# Nanobody variants against a bacterial acylphosphatase

The target was a bacterial acylphosphatase, a small enzyme that hydrolyses acyl phosphates.

Target sequence: MSTISLQVYGKVQGVYYRASTRDQALALGLTGWVRNMPDGTVLLHASGTVAQLKALEAWCKKGPRGAEVSKLVKMELPEQEFENFIVVR

Starting nanobody (VHH, 118 residues): QLQLVESGGGLVQAGGSLRLSCTASGSPRIMGWFRQGPGKEREFVASILLSTGTIYYADSVKGRFTISRDNAKNTLYLQMNSLKSEDTAVYYCAALRRGPGLILERHWGKGTRVTVSS

Backbone model:
């Protein structure tokens, strides 16, 4: 199990990015959270297998219809356990 | 309560095929399959987001396994072709449904054993 942070830049707020990310992460068997940031980005922390985290990262580069992702910043984090994958307000 | 009823496991020779079934009570948002082989951690196999039809496969099964569904019966299928000994595992149906607030709650089936003989 590994934990990563993804910070997503672009037209990513107000386009269902958080809810879509939650659904994709849960479909991949991942746990963690996603939230809108005051600077207009979307930030998520996700935990799971390396293969499933790579799949989430690939999806995040595209996002849902209406999103325009300009940049994605990935960081590896110390391993962390979550109970679910949730949208944080 | 979301309940999951799995079936279709068994013993099959390498190169053979099996189809697993999972019937869910209620209205899950996501359904999928995980597996746990001897001495291994539970691993993702395949899933579908029921609202969009988006399907994911693990790389180890892509091209050999196919997920499909019967919406009228609320049943998810996993067609497993070209089976290999490394596919031997207990296969678990998983489903997520809306819980309190905006949280999706995960539910697991009891599992069905698949044994691939070489």
């Amino acid at each position: 199990m590994s934990t990563i942070s993804l910070q997503v830049y672009g037209k990513v707020q107000g386009v269902y990015y958080r809810a879509s990310t939650r659904d994709q992460a849960l479909a991949l068997g991942l746990t963690g959270w996603v939230r809108n940031m005051p600077d207009g980005t979307v930030l998520l922390h996700a935990s799971g297998t390396v293969a499933q985290l790579k799949a989430l990262e690939a999806w995040c580069k595209k996002g849902p219809r209406g999103a325009e992702v300009s940049k994605l910043v990935k960081m590896e984090l110390p391993e962390q356990e979550f109970e679910n994958f949730i949208v944080v307000r | 309560q979301l309940q999951l009823v799995e079936s279709g496991g068994g013993l099959v020779q390498a190169g053979g095929s099996l189809r697993l079934s999972c019937t869910a009570s209620g209205s899950p948002r996501i359904m999928g399959w995980f597996r746990q082989g001897p001495g291994k951690e539970r691993e993702f196999v395949a899933s579908i987001l029921l609202s969009t039809g988006t399907i994911y496969y693990a790389d180890s099964v892509k091209g050999r396994f196919t997920i499909s569904r019967d919406n009228a019966k609320n049943t998810l299928y996993l067609q497993m072709n070209s089976l290999k000994s490394e596919d031997t595992a207990v296969y678990y149906c998983a489903a997520l449904r809306r819980g309190p607030g905006l949280i999706l709650e995960r539910h697991w089936g009891k599992g069905t054993r698949v044994t691939v003989s070489s």

The site centred on a target helix carrying Arg22, Asp23, Gln24, Leu26, Ala27 and Leu28, where charged and polar groups lay beside a hydrophobic patch. It also took in helical Ala51, Gln52 and Trp59, loop residues Gly29 and Asn84, and Ile86 on a strand. Numbering runs sequentially along each chain and follows no antibody scheme.

All structures and outcomes here were predicted by computation, and none was measured in an assay. Each round was compared with the reference, the best design up to that point, which was at first the starting nanobody. Mutations always refer to the binder.

Round 1. Y56F/L102Y/R106K changed three hydrogen-bonding residues. Tyr56, beside CDR2, bonded to target Gln24 and lay against Gln24, Ala27 and Leu28. In CDR3, the Leu102 backbone bonded to target Arg22, and Arg106 bonded to the backbone of target Leu26. The modelled interaction got far weaker, and no reliable pose emerged. Losing the tyrosine hydroxyl or the arginine guanidinium may have cost hydrogen bonds, but the effects could not be separated.

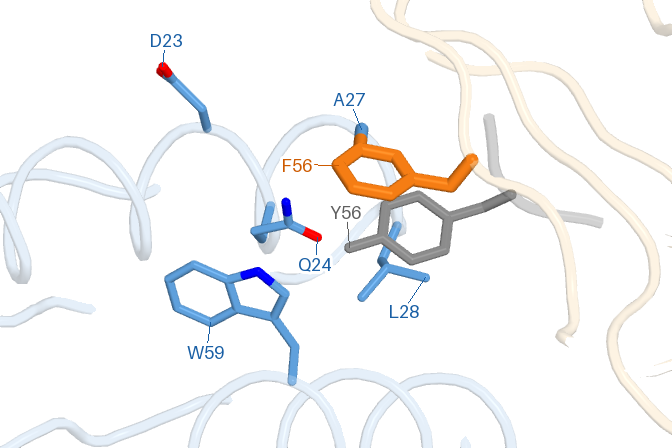
Y56F near target Gln24, Ala27 and Leu28, with the old side chain in gray, the new one in orange and target residues in blue. Dashes in these pictures mark polar contacts in a single prediction; the discussion ignores those that don't recur across predictions.

Round 2. L49I altered a CDR2 leucine that rested against target Asp23. The modelled interface improved greatly, and this variant became the reference. Ile49 kept that contact and also reached target Gln24 and Ala27. Elsewhere, binder Leu104 gained contact with target Arg22, while binder Ile30 lost contact with target Leu26. Isoleucine branches closer to the backbone than leucine, which probably fitted the same bulk more snugly against the helix.

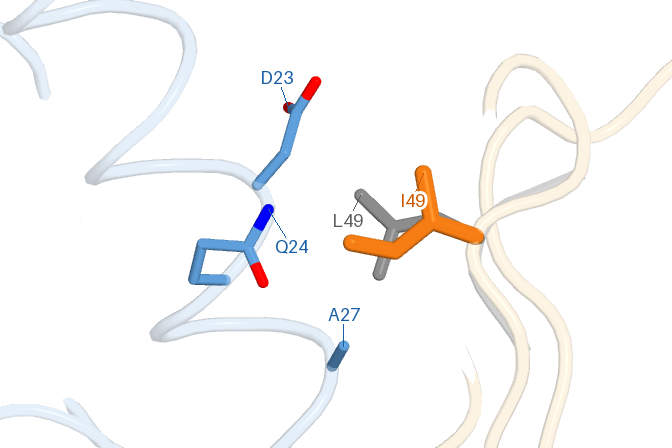
L49I beside target Asp23, Gln24 and Ala27.

Round 3. T54P/L104T/R106Y combined changes in CDR2 and CDR3. Thr54 grazed target Gln24, Leu104 lay against target Arg22 and Leu26 with a backbone hydrogen bond to Asn84, and Arg106 bonded to the target Leu26 backbone. The set was predicted to destabilize the complex severely and was dropped. The binder could not be placed with confidence. A proline-constrained backbone, a shorter side chain at 104 or the missing arginine could each have contributed.

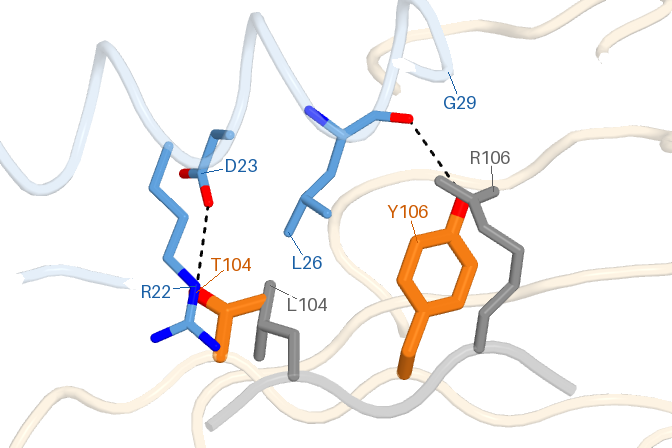
L104T and R106Y with target Arg22, Asp23, Leu26 and Gly29.

Round 4. L104V shortened the leucine that contacted target Arg22, Leu26 and Asn84. The modelled interface deteriorated sharply, so leucine stayed. Val104 still met Arg22 and Leu26, but its backbone hydrogen bond to Asn84 was gone. Branching at the beta carbon may have shifted the main chain, which is one way a side chain can disturb a backbone bond.

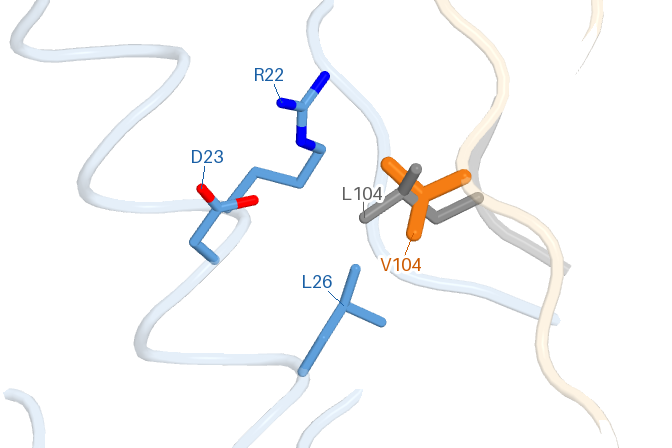
L104V beside target Arg22, Asp23 and Leu26.

Round 5. L102G removed a CDR3 side chain at a position that, in the reference, only brushed target Arg22 and Arg89. The mutation was predicted to boost binding and joined L49I in the reference. Gly102 remained in marginal contact with Arg22, so no new interaction explained the gain. Glycine may have let the loop settle more comfortably while giving up little useful packing.

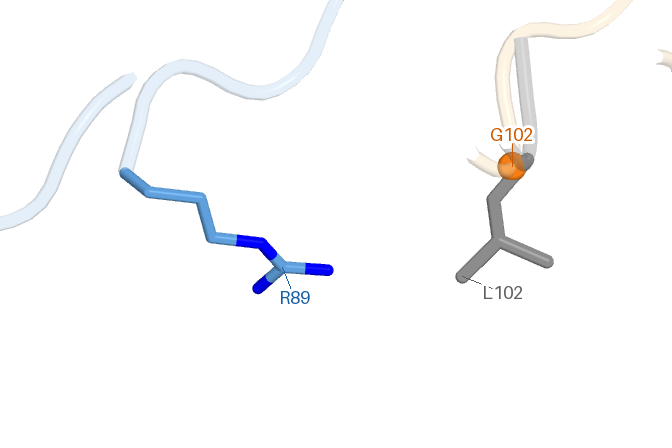
L102G with target Arg89.

Round 6. I30Y put an aromatic ring in CDR1, where Ile30 sat against target Asp23 and Ala27. The modelled interaction became much weaker, and the variant was set aside. No dependable pose was obtained. The space against the helix probably suited a compact aliphatic group and was too tight for tyrosine.

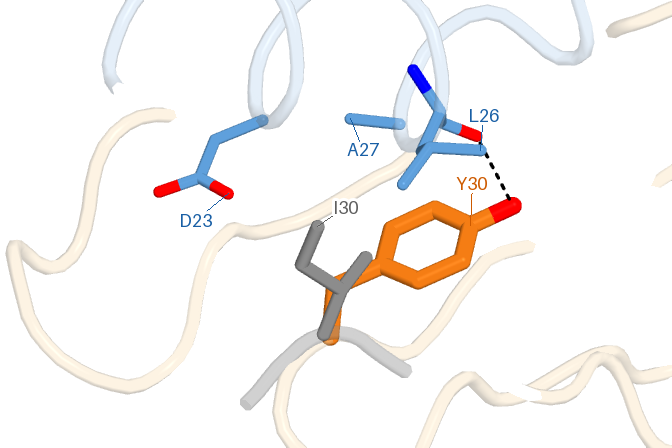
I30Y near target Asp23, Leu26 and Ala27.

Round 7. R29K exchanged one positive CDR1 residue for another. Arg29 lay against target Asp23 and formed a salt bridge with it, while sitting close to the like charge of target Arg22. Predicted binding was essentially unchanged, and the reference kept arginine. Lys29 reproduced these interactions, and binder Phe44 picked up contact with target Gln52. Either positive group appeared able to pair with the aspartate.

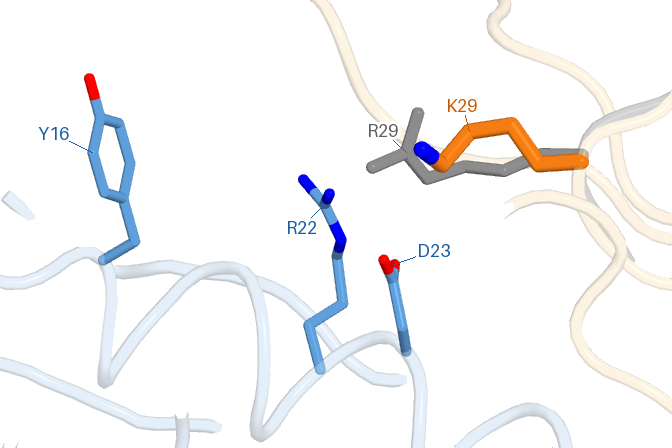
R29K with target Tyr16, Arg22 and Asp23.

Round 8. R29Y replaced the same arginine, the salt-bridge partner of target Asp23, with a neutral aromatic residue. This was predicted to diminish binding and was not kept. Tyr29 still leaned on Asp23 and made a hydrogen bond in place of the salt bridge. Taken with the lysine result, this suggested that the charge pair was worth more than any relief from repulsion by target Arg22.

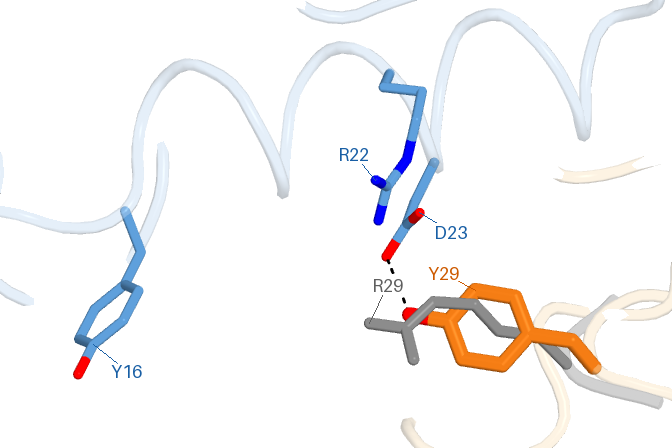
R29Y with target Tyr16, Arg22 and Asp23.

Round 9. L104R introduced a positive charge where leucine touched target Arg22 and Leu26 and bonded through its backbone to Asn84. The complex was predicted to be strongly destabilized, and the reference stood. There was no trustworthy pose to inspect. Arginine would plausibly be repelled by target Arg22 and make a poor partner for hydrophobic Leu26.

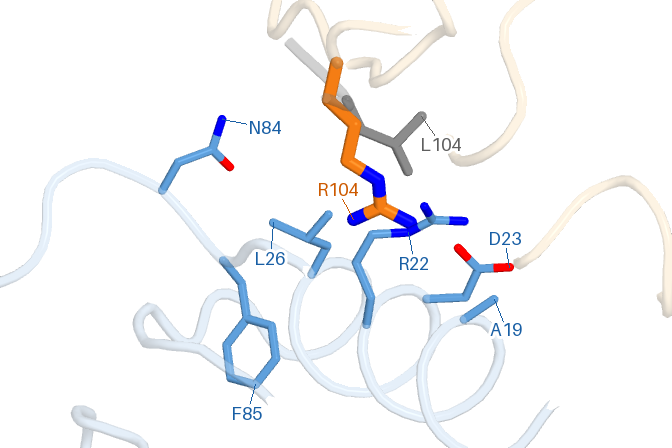
L104R laid onto the earlier design's pose, near target Arg22, Leu26 and Asn84.

Round 10. R98D reversed the charge of a CDR3 arginine that lay close to the similarly charged target Arg22. The modelled interaction got weaker, and Arg98 was retained. Asp98 made no lasting contact with the target, so the opposite charges yielded no salt bridge. Packing was also lost between binder Arg29 and target Asp23, and between binder Phe34 and target Gly29. The mutation may have disturbed how the binder sat on the helix.

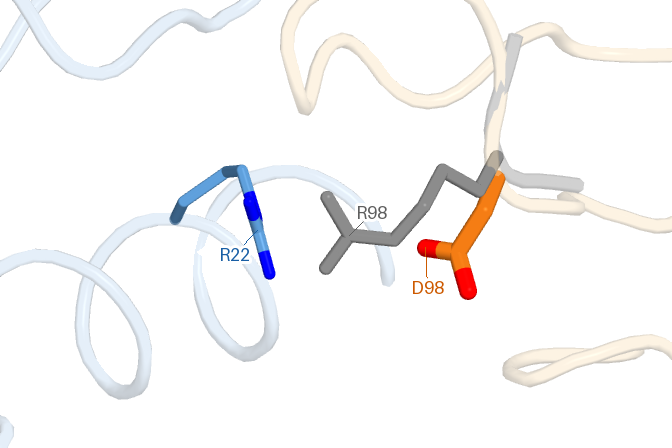
R98D with target Arg22.

Round 11. L104Q placed a neutral amide where leucine met target Arg22, Leu26 and Asn84. The modelled interface deteriorated, leaving the reference as it was. Gln104 kept the Leu26 contact and the backbone bond to Asn84 but no longer pressed on Arg22. Binder Arg29 and Ile103 lost their packing against target Asp23 and Ile86, respectively, although binder Phe44 gained target Gln52. The setback was smaller than with valine or arginine, perhaps because glutamine approximates leucine's shape and carries no charge.

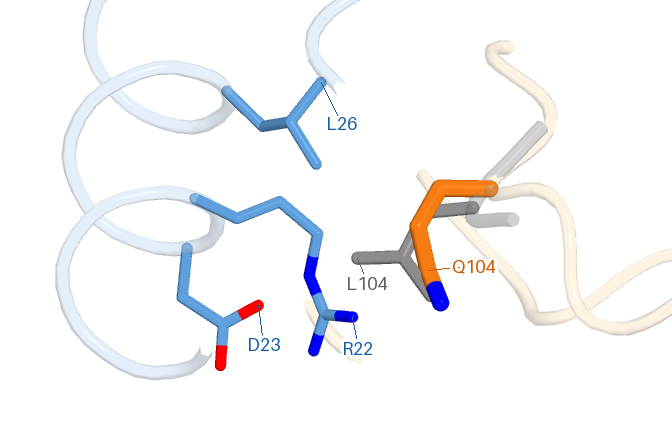
L104Q beside target Arg22, Asp23 and Leu26.

Round 12. L104S substituted a small polar residue for the leucine lying across target Arg22 and Leu26. It was predicted to diminish binding greatly and was discarded. The variant had no well-defined position on the target. Serine was probably too short to supply the packing that helped hold this part of CDR3 in place.

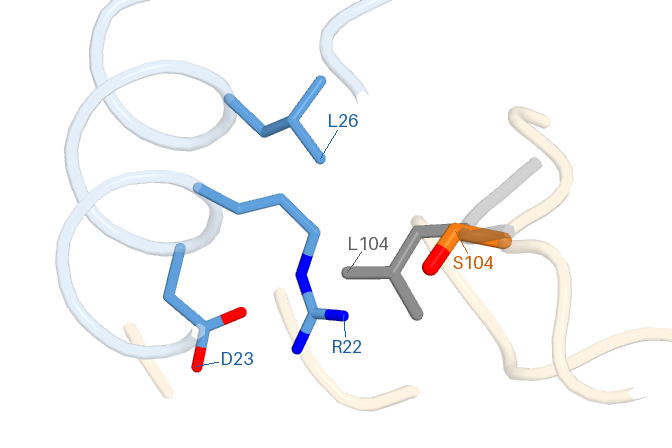
L104S laid onto the earlier design's pose, with target Arg22, Asp23 and Leu26.

Round 13. T54L put a larger, hydrophobic side chain at a CDR2 position that only skimmed target Gln24. The modelled interaction got far weaker, so threonine stayed. Leu54 touched Gln24 just as lightly, and the contacts did not explain the loss. Threonine may have supported the shape of the loop itself.

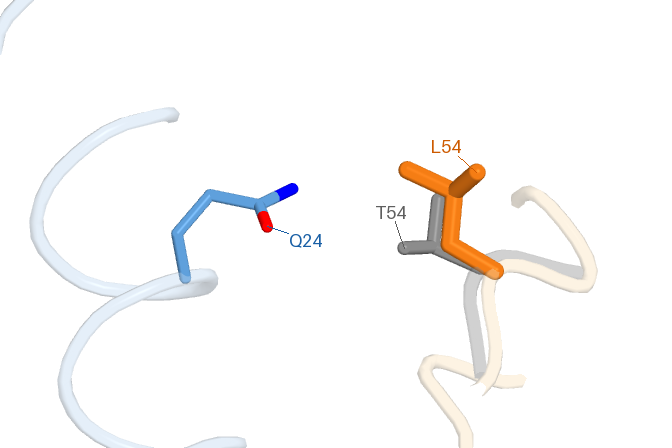
T54L with target Gln24.

Round 14. Y56Q/R98S/G102L changed two residues and restored leucine at 102. Tyr56 hydrogen-bonded to target Gln24 and covered Ala27 and Leu28, while Arg98 lay near target Arg22 and Gly102 grazed it. The combination was predicted to destabilize the complex and was not adopted. Gln56 kept the Gln24 bond and Leu28 contact but lost Ala27, Ser98 found no steady partner, and Leu102 only brushed Arg22. Binder Ser47 lost its hydrogen bond to the target Ala27 backbone, and binder Arg29 its packing on target Asp23. New contacts from binder Phe34 and Phe44 to target Leu28 and Gln52 did not compensate. Undoing round 5 probably contributed, and losing the ring may have too.

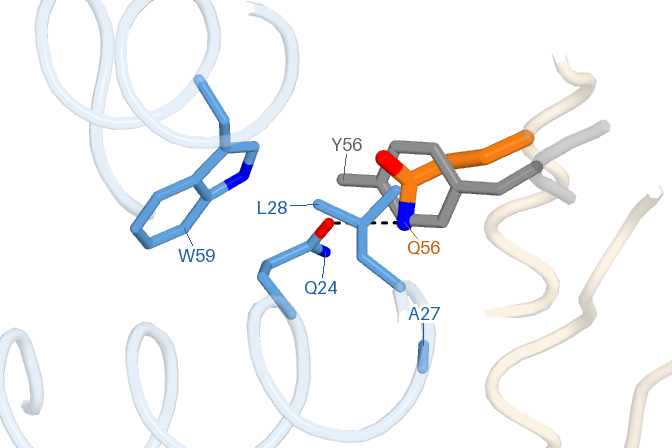
Y56Q with target Gln24, Ala27, Leu28 and Trp59.

Round 15. R98F replaced the arginine near target Arg22 with an uncharged ring. The modelled interaction held about level, and the reference was unchanged. Phe98 settled against Arg22, and binder Phe44 gained contact with target Gln52. Aromatic rings can pair well with arginine, yet removing the like charge again brought no net benefit, which suggested that the repulsion had been minor.

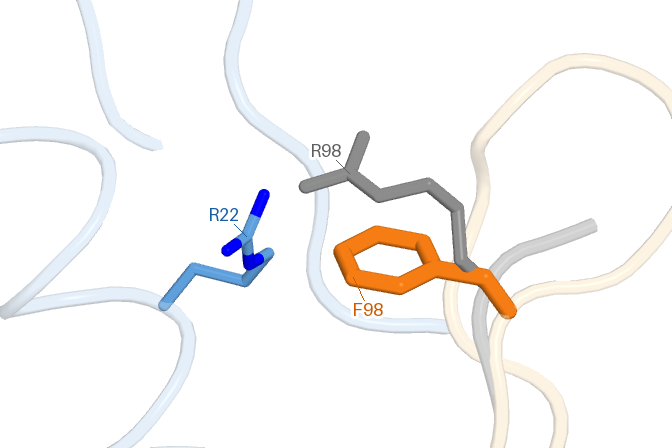
R98F with target Arg22.

Round 16. L104V was tried again, now alongside Gly102, with Leu104 still contacting target Arg22, Leu26 and Asn84 in the reference. The modelled interface deteriorated greatly, and valine was rejected. This time no reliable pose was found. Any extra loop flexibility from glycine apparently could not accommodate a short, beta-branched residue at 104.

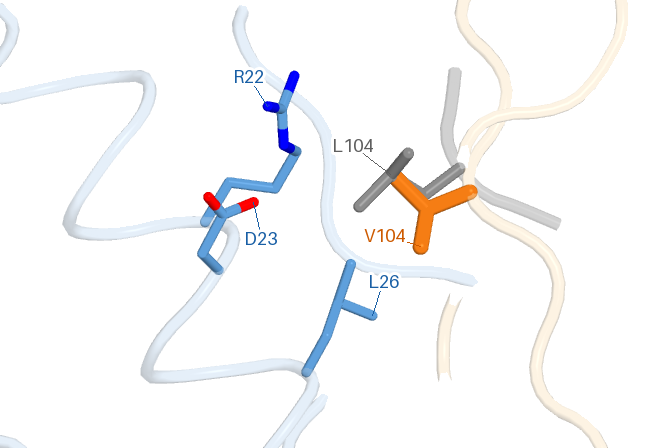
L104V near target Arg22, Asp23 and Leu26.

Round 17. I49R/Y56E/G102R introduced three charges. Ile49 fitted against target Asp23, Gln24 and Ala27, Tyr56 engaged target Gln24, Ala27 and Leu28, and Gly102 lightly touched target Arg22. Predicted binding fell steeply, and the set was dropped. No convincing arrangement of the complex was found. Burying charges against the Ala27 and Leu28 patch would probably be costly, and binder Arg102 might repel target Arg22, but neither cause was isolated.

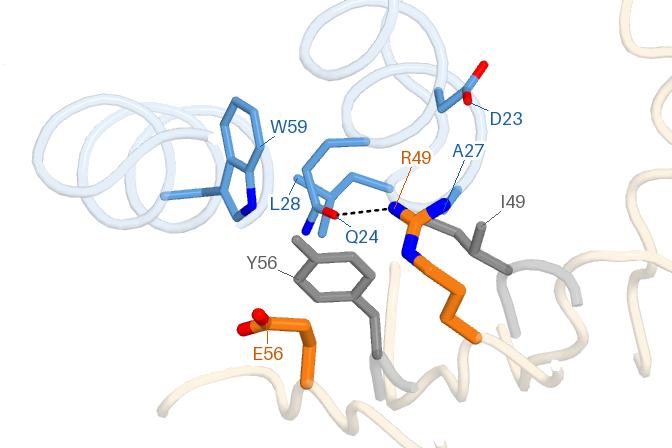
Y56E and I49R with target Asp23, Gln24, Ala27 and Leu28.

Round 18. L96V/L104Y/E105R changed three CDR3 residues. Leu96 touched target Leu26, Leu104 met target Arg22, Leu26 and Asn84, and Glu105 had no stable target contact. The modelled interaction got stronger, and all three mutations entered the reference. Val96 held the Leu26 contact. Tyr104 gave up Leu26 but kept its packing on Arg22 and its backbone bond to Asn84, which Arg105 just reached. Binder Ile30 regained target Leu26, and binder Phe44 contacted target Gln52. A tyrosine ring may suit the flat, charged end of Arg22, although the gain could be assigned only to the set.

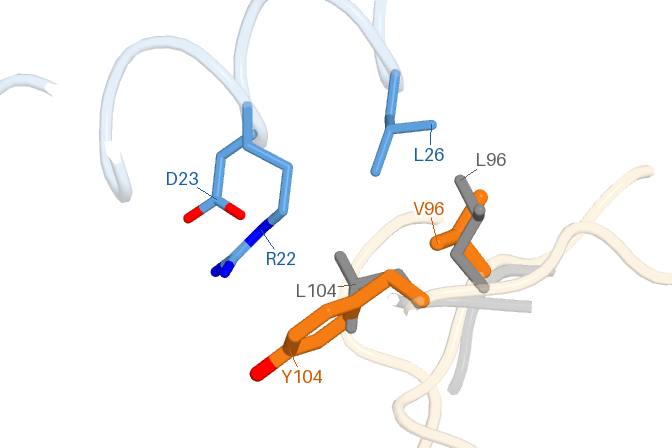
L104Y and L96V with target Arg22, Asp23 and Leu26.

Round 19. I30T/I49V/R106L altered a residue in each CDR. Ile30 lay on target Asp23, Leu26 and Ala27, Ile49 lay on target Asp23, Gln24 and Ala27, and Arg106 bonded to the target Leu26 backbone. The mutations were predicted to destabilize the complex greatly and were not carried forward. The pose was too uncertain to interpret. Trimming both isoleucines probably loosened the fit around Ala27, and a leucine side chain could not replace arginine's hydrogen bond, though the share of each was unknown.

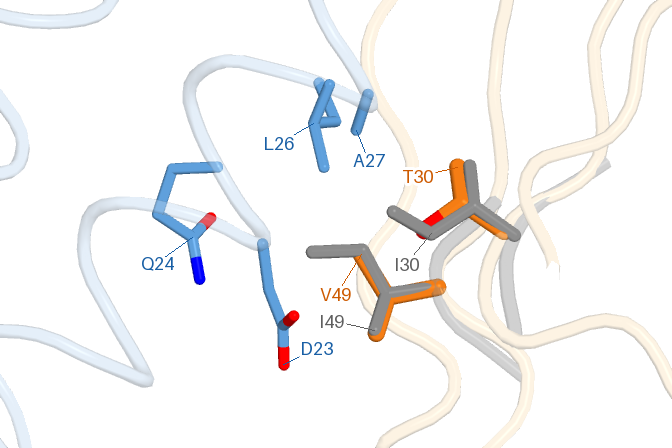
I49V and I30T laid onto the earlier design's pose, with target Asp23, Gln24, Leu26 and Ala27.

The best design overall came from round 18 and carried L49I/L96V/L102G/L104Y/E105R. Its interface was modelled with confidence, and its predicted binding was far stronger than that of the starting nanobody.

Final sequence: QLQLVESGGGLVQAGGSLRLSCTASGSPRIMGWFRQGPGKEREFVASIILSTGTIYYADSVKGRFTISRDNAKNTLYLQMNSLKSEDTAVYYCAAVRRGPGGIYRRHWGKGTRVTVSS

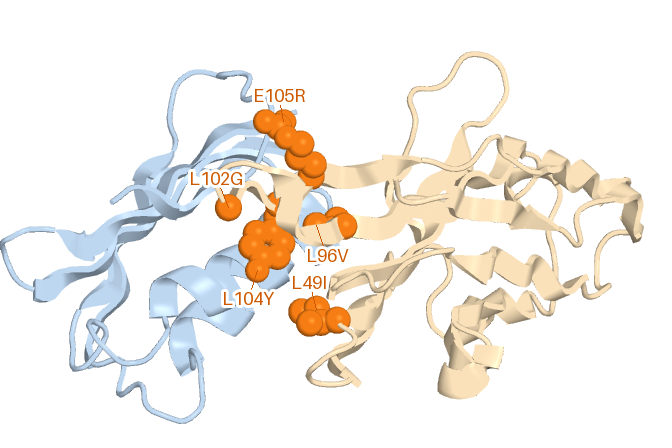
The whole final complex, with the target in pale blue, the binder in pale orange and side chains that differ from the start as orange spheres.

The predictions favored a binder that fitted hydrophobic side chains closely against the target helix from Asp23 to Leu28. Binder positions 30 and 49 were well served by isoleucine, with L49I giving the largest improvement. Binder Val96 covered target Leu26, framework Phe34 and Phe44 met target Gly29, Leu28 and Gln52, and binder Ile103 reached target Ile86. Around this packing, the favored designs kept arginine or lysine at 29 to pair with target Asp23, and Tyr56 to bond with target Gln24. They also kept Ser47 and Arg106 for hydrogen bonds to the target backbone, although none of positions 47, 56 and 106 was varied alone.

In CDR3, the predictions favored glycine at 102 and a sizeable, uncharged residue at 104 that lay against target Arg22 and preserved the backbone bond to target Asn84. Leucine did this, as did tyrosine in the company of Val96 and Arg105. They argued against short, beta-branched or positive residues at 104, and less strongly against glutamine. Tyrosine at 29 or 30, leucine at 54 and aspartate at 98 were also disfavored, as was introducing charges at 49, 56 and 102 together.